The target was a histidine kinase from Hyphomicrobiales, possibly a single domain of the protein.

Target sequence: MGAHQVPSLIGTSEKVVDGQTVYPPKLLDLVHLSCQTFGDPELERDVLLLFLDQVESTGRALRATTSAVERGRLYHLVKGSARGVGAFQLAALAEDGEDDPQDDAHLAATLSAIEAVSSRVDELLAI

Starting nanobody (both chains numbered sequentially): EVQLVESGGGLVQAGGSLRLSCVASGINANVNNMAWYRQPPGNERDWVATIIDDETYYADSVKGRFTVSRDNAKNTLYLQMNSLEPEDTATYYCWDFRKYIWGQGTLVTVSS

Computed backbone of the complex, before any changes:
Amino acid sequence: MGAHQVPSLIGTSEKVVDGQTVYPPKLLDLVHLSCQTFGDPELERDVLLLFLDQVESTGRALRATTSAVERGRLYHLVKGSARGVGAFQLAALAEDGEDDPQDDAHLAATLSAIEAVSSRVDELLAI
Amino acid sequence: EVQLVESGGGLVQAGGSLRLSCVASGINANVNNMAWYRQPPGNERDWVATIIDDETYYADSVKGRFTVSRDNAKNTLYLQMNSLEPEDTATYYCWDFRKYIWGQGTLVTVSS
Repeated sequence: MGAHQVPSLIGTSEKVVDGQTVYPPKLLDLVHLSCQTFGDPELERDVLLLFLDQVESTGRALRATTSAVERGRLYHLVKGSARGVGAFQLAALAEDGEDDPQDDAHLAATLSAIEAVSSRVDELLAI
Repeated sequence: EVQLVESGGGLVQAGGSLRLSCVASGINANVNNMAWYRQPPGNERDWVATIIDDETYYADSVKGRFTVSRDNAKNTLYLQMNSLEPEDTATYYCWDFRKYIWGQGTLVTVSS
């Protein structure tokens, strides 16, 4: 009976600043991304576009399979892609899924985090 | 500017049923990518159910008893809760995980 918590989503995620709801700063670490891409905006854009394509494809595959072995492989891919762009919360959730691939709580948390990070990336790329 | 407001909570006897509503309002409000969480008294929030487009996922503790649905015309997400147990007592929250917005919660108390 796995009532799993999503600690990063529950404990610290929302802020209200001057009466406005503010998106959590933890979805994508832009300092990390800038460091990995040497501050090159064209490279940052290319990396983010590749990340979107890969994470959305991997998310669709996660939704389509019930195999624990395949889920584990897909979680591993999400973890690596997420670390590369600085989506560390998503990477941590994918790692939890990799450690226990049959737990649907981990699946739901990872899928929702993919959607959240993708939405943030869409905003950054103005698409 | 999007706001989520839950309603439908209350006191119910074990074995009973309740339907919770979560109304999304504001510019670009929708209920396409939503989750239900609950916070039992004195505990952390626990995942209950998630809807991503037309796919639904449920915690093991509620499978077969709870059903998520939506009415897109009303921007409303529902949680139908059947066969309620005292352990279901909690404040229930809806969450828009693309916009990272939580509702204020609605209290459900299940008495034995």

All structures and reported effects on binding came from computation, not from experiment.

In trial 1, the binder with N28→S/E55→A/Y100→D was predicted to form its complex less readily than the starting design, which remained the template. The variant could not be placed reliably on the target. In the template, E55 had formed a salt bridge with target R63, Y100 had lain against target P24, L27 and A116, and N28 had made no lasting contact. Losing the ion pair or putting a charge beside that nonpolar patch could each have contributed.

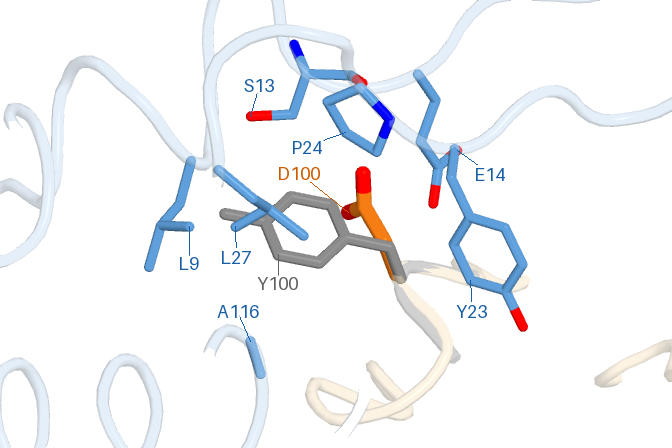
Y100→D overlaid on the template pose near target P24, L27 and A116, with the old side chain gray, the new one orange and target residues blue. Each close-up shows one of several predicted models, with close polar atoms joined by dashes; a bond that most other predictions lack is treated as absent in the text.

Trial 2 tested R98→D, and predicted affinity was greatly diminished versus the template. R98, in CDR3, had packed against target E115 and S119 and formed a salt bridge with E115. No dependable pose emerged for the variant, but aspartate probably replaced that attraction with repulsion.

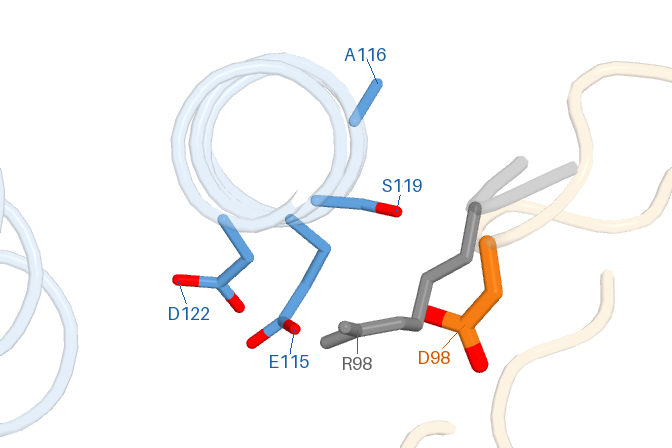
R98→D overlaid on the template pose beside target E115, S119 and D122.

Following E55→L/Y57→L/Y100→F in trial 3, predicted affinity increased sharply, and this variant became the template. In CDR2, L55 gave up the salt bridge but still packed against target R63, whose long aliphatic stem can accommodate a nonpolar neighbor. Y57 had contacted target L107 and L111, whereas L57 sat against D104, L107 and A108. F100 only grazed target L27 and A116. Binder W95 gained contact with target I10, and binder R98 traded packing on target E115 for a hydrogen bond to its backbone. A better fit of the leucines against the helices was plausible, although the three changes were not separated.

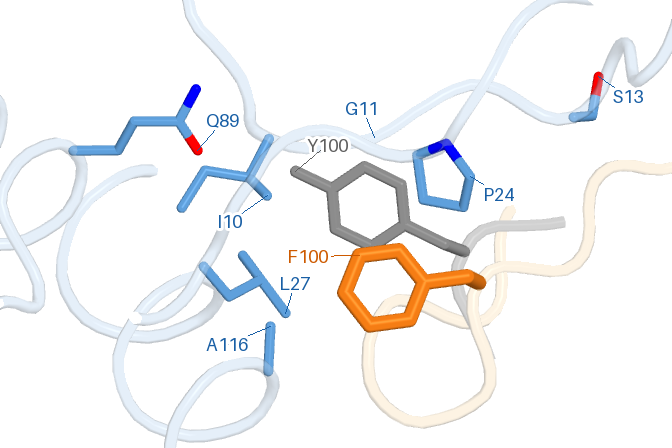
Y100→F near target P24, L27 and A116.

With I52→V/L55→I/K99→N in trial 4, the complex was predicted to form far less readily. I52 had packed against target R63 and L111, but the shorter valine only brushed these residues and E115. I55 kept the R63 contact, and neither residue at binder position 99 engaged the target steadily. Looser packing at position 52 was the most visible difference, though not a proven cause.

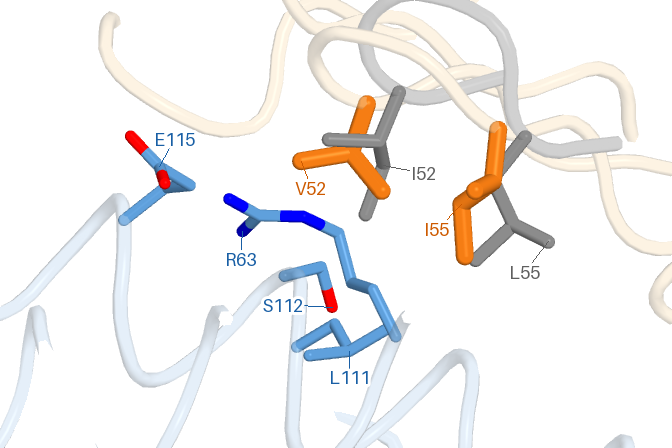
I52→V/L55→I with target R63, L111, S112 and E115.

For N33→D/D53→S/F97→N in trial 5, modelled affinity fell far below the template's, and the binding pose was uncertain. The changes removed the salt bridge from D53 to target R63 and the aromatic ring that had rested on target S112 and E115. They also put an acid at CDR1 position 33, which had lightly touched E115 and might now have repelled it.

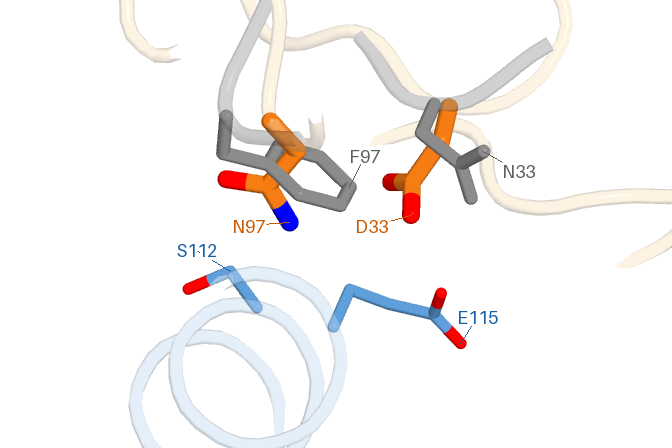
F97→N/N33→D overlaid on the template pose beside target S112 and E115.

After I52→R/W95→R/F97→Y in trial 6, predicted affinity decreased steeply. No reliable complex was obtained. I52 had packed against target R63 and L111, and W95 against target I10, so two hydrophobic contacts were exchanged for charged side chains, one beside the like charge of R63. Whether target S112 and E115 could accommodate the added hydroxyl of Y97 remained unknown.

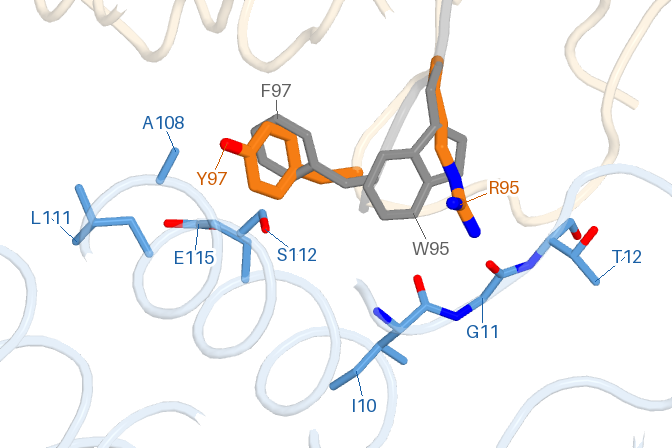
F97→Y/W95→R overlaid on the template pose near target I10, S112 and E115.

In trial 7, the binder carrying Y58→H/F97→N/R98→N was expected to associate much less readily, and its position on the target was unresolved. Y58 had made only marginal contact with target D104. R98, however, had formed salt bridges with target E115 and D122, and its backbone had hydrogen-bonded to target S119. Short, neutral asparagine could not supply those ion pairs, and the F97 ring was lost as well.

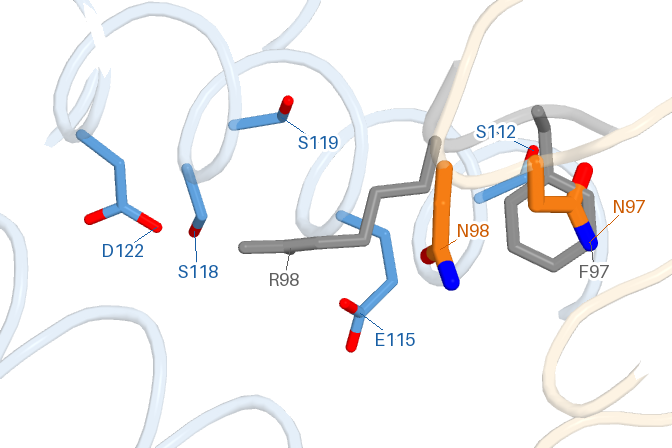
R98→N/F97→N overlaid on the template pose beside target S112, E115, S119 and D122.

Trial 8 introduced F97→T alone, and computed affinity was diminished. Threonine kept the packing on target S112 but not on E115, and binder R98 lost its hydrogen bond to the E115 backbone. New contacts did not compensate: binder N33 hydrogen-bonded to E115, and framework Y37 and E44 met target V6 and Q5, respectively. The small polar side chain seemed to cover this stretch of helix less well.

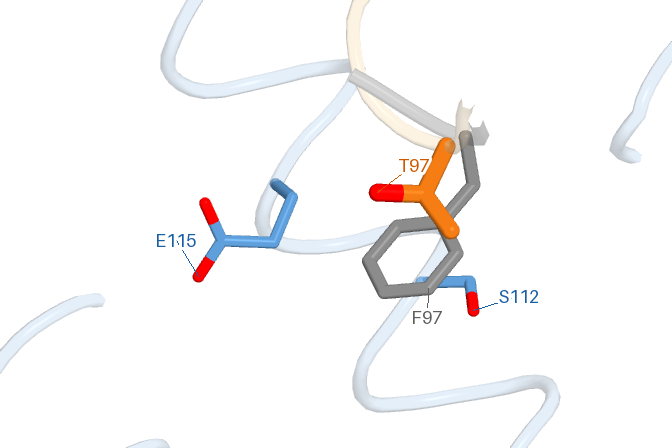
F97→T beside target S112 and E115.

Following F97→I/R98→Y/F100→G in trial 9, predicted affinity decreased. I97 preserved packing on target S112 and E115. Y98 kept the contacts with target S119 and hydrogen-bonded to target D122, but both salt bridges were gone. G100 made no persistent contact, and the binder shifted, bringing its W95 against target G11. A neutral hydrogen bond may have been an incomplete substitute for the ion pairs, although the other changes could also have mattered.

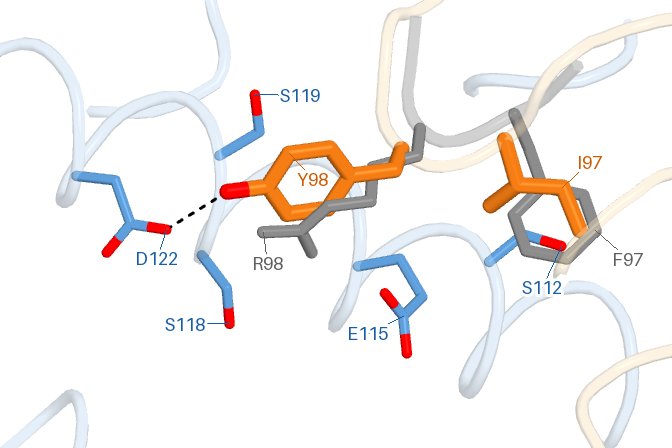
R98→Y/F97→I with target S112, E115, S119 and D122.

With L55→A/L57→F/I101→T in trial 10, complex formation was predicted to be much less favorable. The variant had no well-defined pose. I101 had not steadily touched the target, which made the CDR2 changes the likelier cause: alanine offered less surface to target R63, and phenylalanine added bulk where leucine had fitted against target D104, L107 and A108.

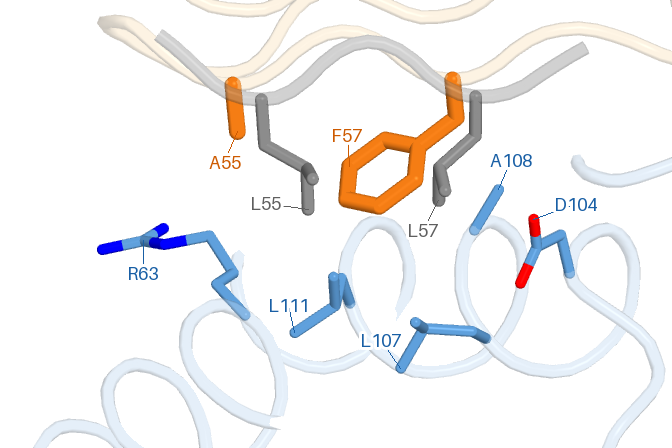
L57→F/L55→A near target R63, D104, L107 and A108.

For D53→G/L55→A/L57→Y in trial 11, expected affinity was greatly reduced, again without a trustworthy pose. Target R63 stood to lose both its salt bridge with D53 and its packing with L55. Position 57 also regained the starting tyrosine, whose ring may have suited the helical surface less well than leucine.

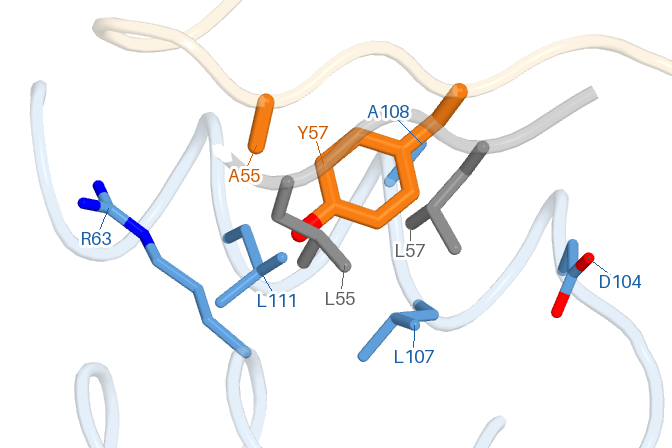
L57→Y/L55→A near target R63, D104, L107 and L111.

After L55→I/F97→G/R98→N in trial 12, modelled affinity dropped sharply, and the variant could not be positioned with confidence. I55 had kept its contact with target R63 in trial 4, so suspicion fell more on CDR3. Glycine left no side chain to cover target S112 and E115 and may have loosened the loop, while asparagine removed the charge facing target E115 and D122.

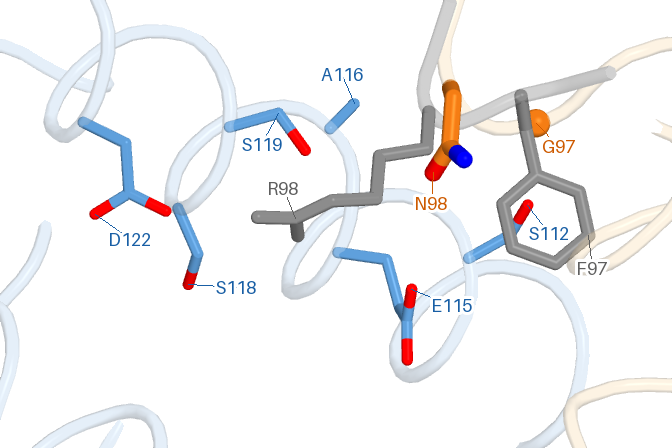
R98→N/F97→G near target S112, E115, S119 and D122.

In trial 13, the binder with L55→A alone was predicted to form its complex less readily. Alanine made only glancing contact with target R63, and binder L57 no longer packed against target D104. Binder R98 switched from hydrogen bonding to the backbone of target E115 to packing against that residue. Leucine's length therefore appeared useful for reaching R63, and perhaps for seating the rest of CDR2.

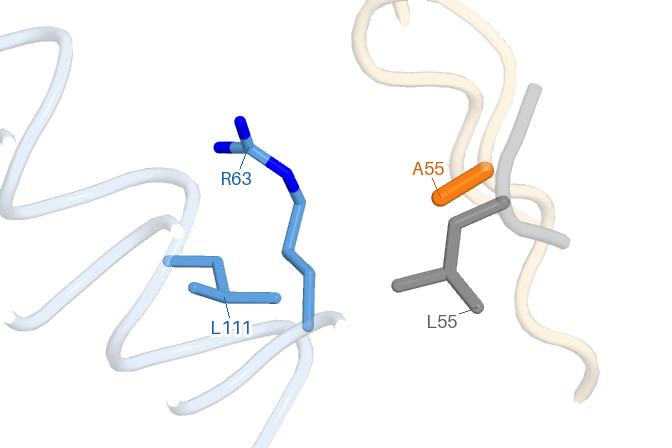
L55→A with target R63 and L111.

Trial 14 tested L57→F alone, and predicted affinity was far lower than the template's. The ring contacted target L107, A108 and L111 instead of D104, L107 and A108, and the binder shifted. Binder W47 lost contact with target D104, binder W95 with target I10, and the R98 backbone lost its hydrogen bond to target S119, although R98 gained packing on target E115. The larger, flat side chain apparently fitted only at the expense of contacts across the interface.

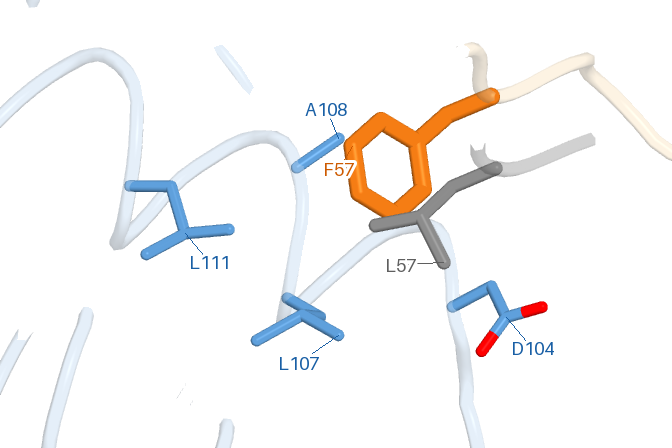
L57→F with target D104, L107, A108 and L111.

Following L57→Y/R98→S/F100→D in trial 15, computed affinity decreased greatly. Y57 returned to its original contacts with target L107 and L111, giving up D104 and A108. S98 formed no salt bridges and scarcely reached target E115 and S119, while D100 left target L27 and A116 and merely skimmed I10 and G11. The result was consistent with the costs seen for single changes at positions 57 and 98, but could not be apportioned.

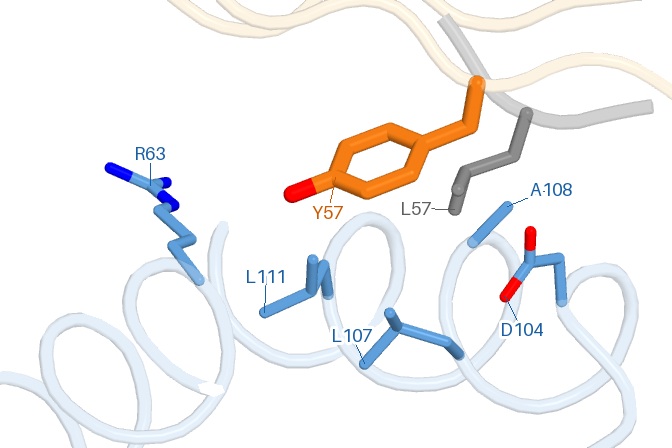
L57→Y near target D104, L107, A108 and L111.

With F97→P in trial 16, the complex was predicted to form more readily, and this variant became the template. Proline packed against both target S112 and E115, as phenylalanine had. Binder N33 gained a hydrogen bond to E115, and binder R98 lost its bond to the E115 backbone. Both events had also accompanied F97→T, so they did not explain the gain. Proline may have helped by keeping both packing contacts while stiffening CDR3.

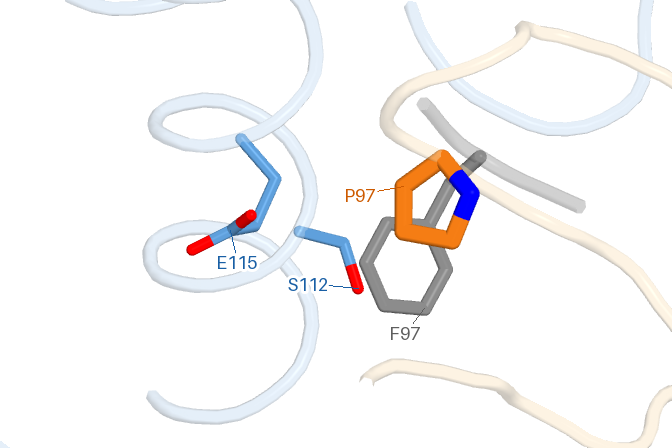
F97→P beside target S112 and E115.

The best design overall carried E55→L/Y57→L/F97→P/Y100→F. It was predicted to bind far better than the starting nanobody, and its interface was modelled with confidence.

Final sequence: EVQLVESGGGLVQAGGSLRLSCVASGINANVNNMAWYRQPPGNERDWVATIIDDLTLYADSVKGRFTVSRDNAKNTLYLQMNSLEPEDTATYYCWDPRKFIWGQGTLVTVSS

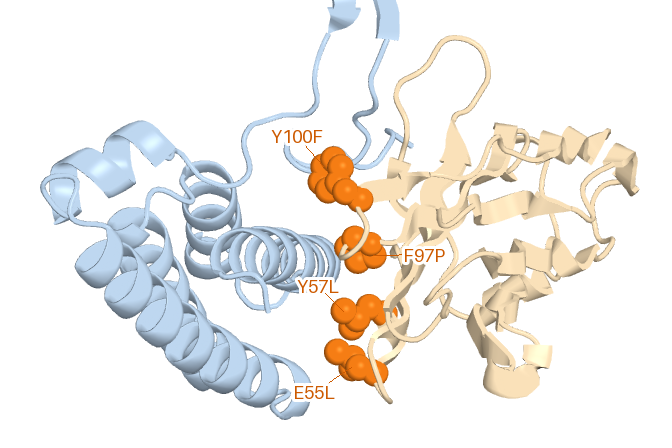
The whole final complex, with the target pale blue, the binder pale orange and side chains that differ from the start shown as orange spheres.

Taken together, the predictions favored a binder with compact nonpolar side chains against the target's helices and complementary charges beside them. In CDR2, they favored leucine at 57 against target D104, L107 and A108, and leucine at 55 along target R63. I52 and D53 completed the contacts around R63, though neither was varied alone. In CDR3, they favored proline at 97 over target S112 and E115, and arginine at 98 to pair with target E115 and D122. Binder N33 added a hydrogen bond to E115, and F100 covered target P25, L27 and A116, although its separate contribution was unknown.

The unchanged framework supplied further contacts: W47 on target D104, A105 and A108, K63 in a salt bridge with target D104, and Y37 and W102 on the target loop around I10. Single changes argued most strongly against an acid at binder position 98 and phenylalanine at 57, and also against alanine at 55 and threonine at 97. Combined changes suggested, less certainly, avoiding a neutral residue at 98, tyrosine at 57, and charges at the hydrophobic positions 52, 95 and 100.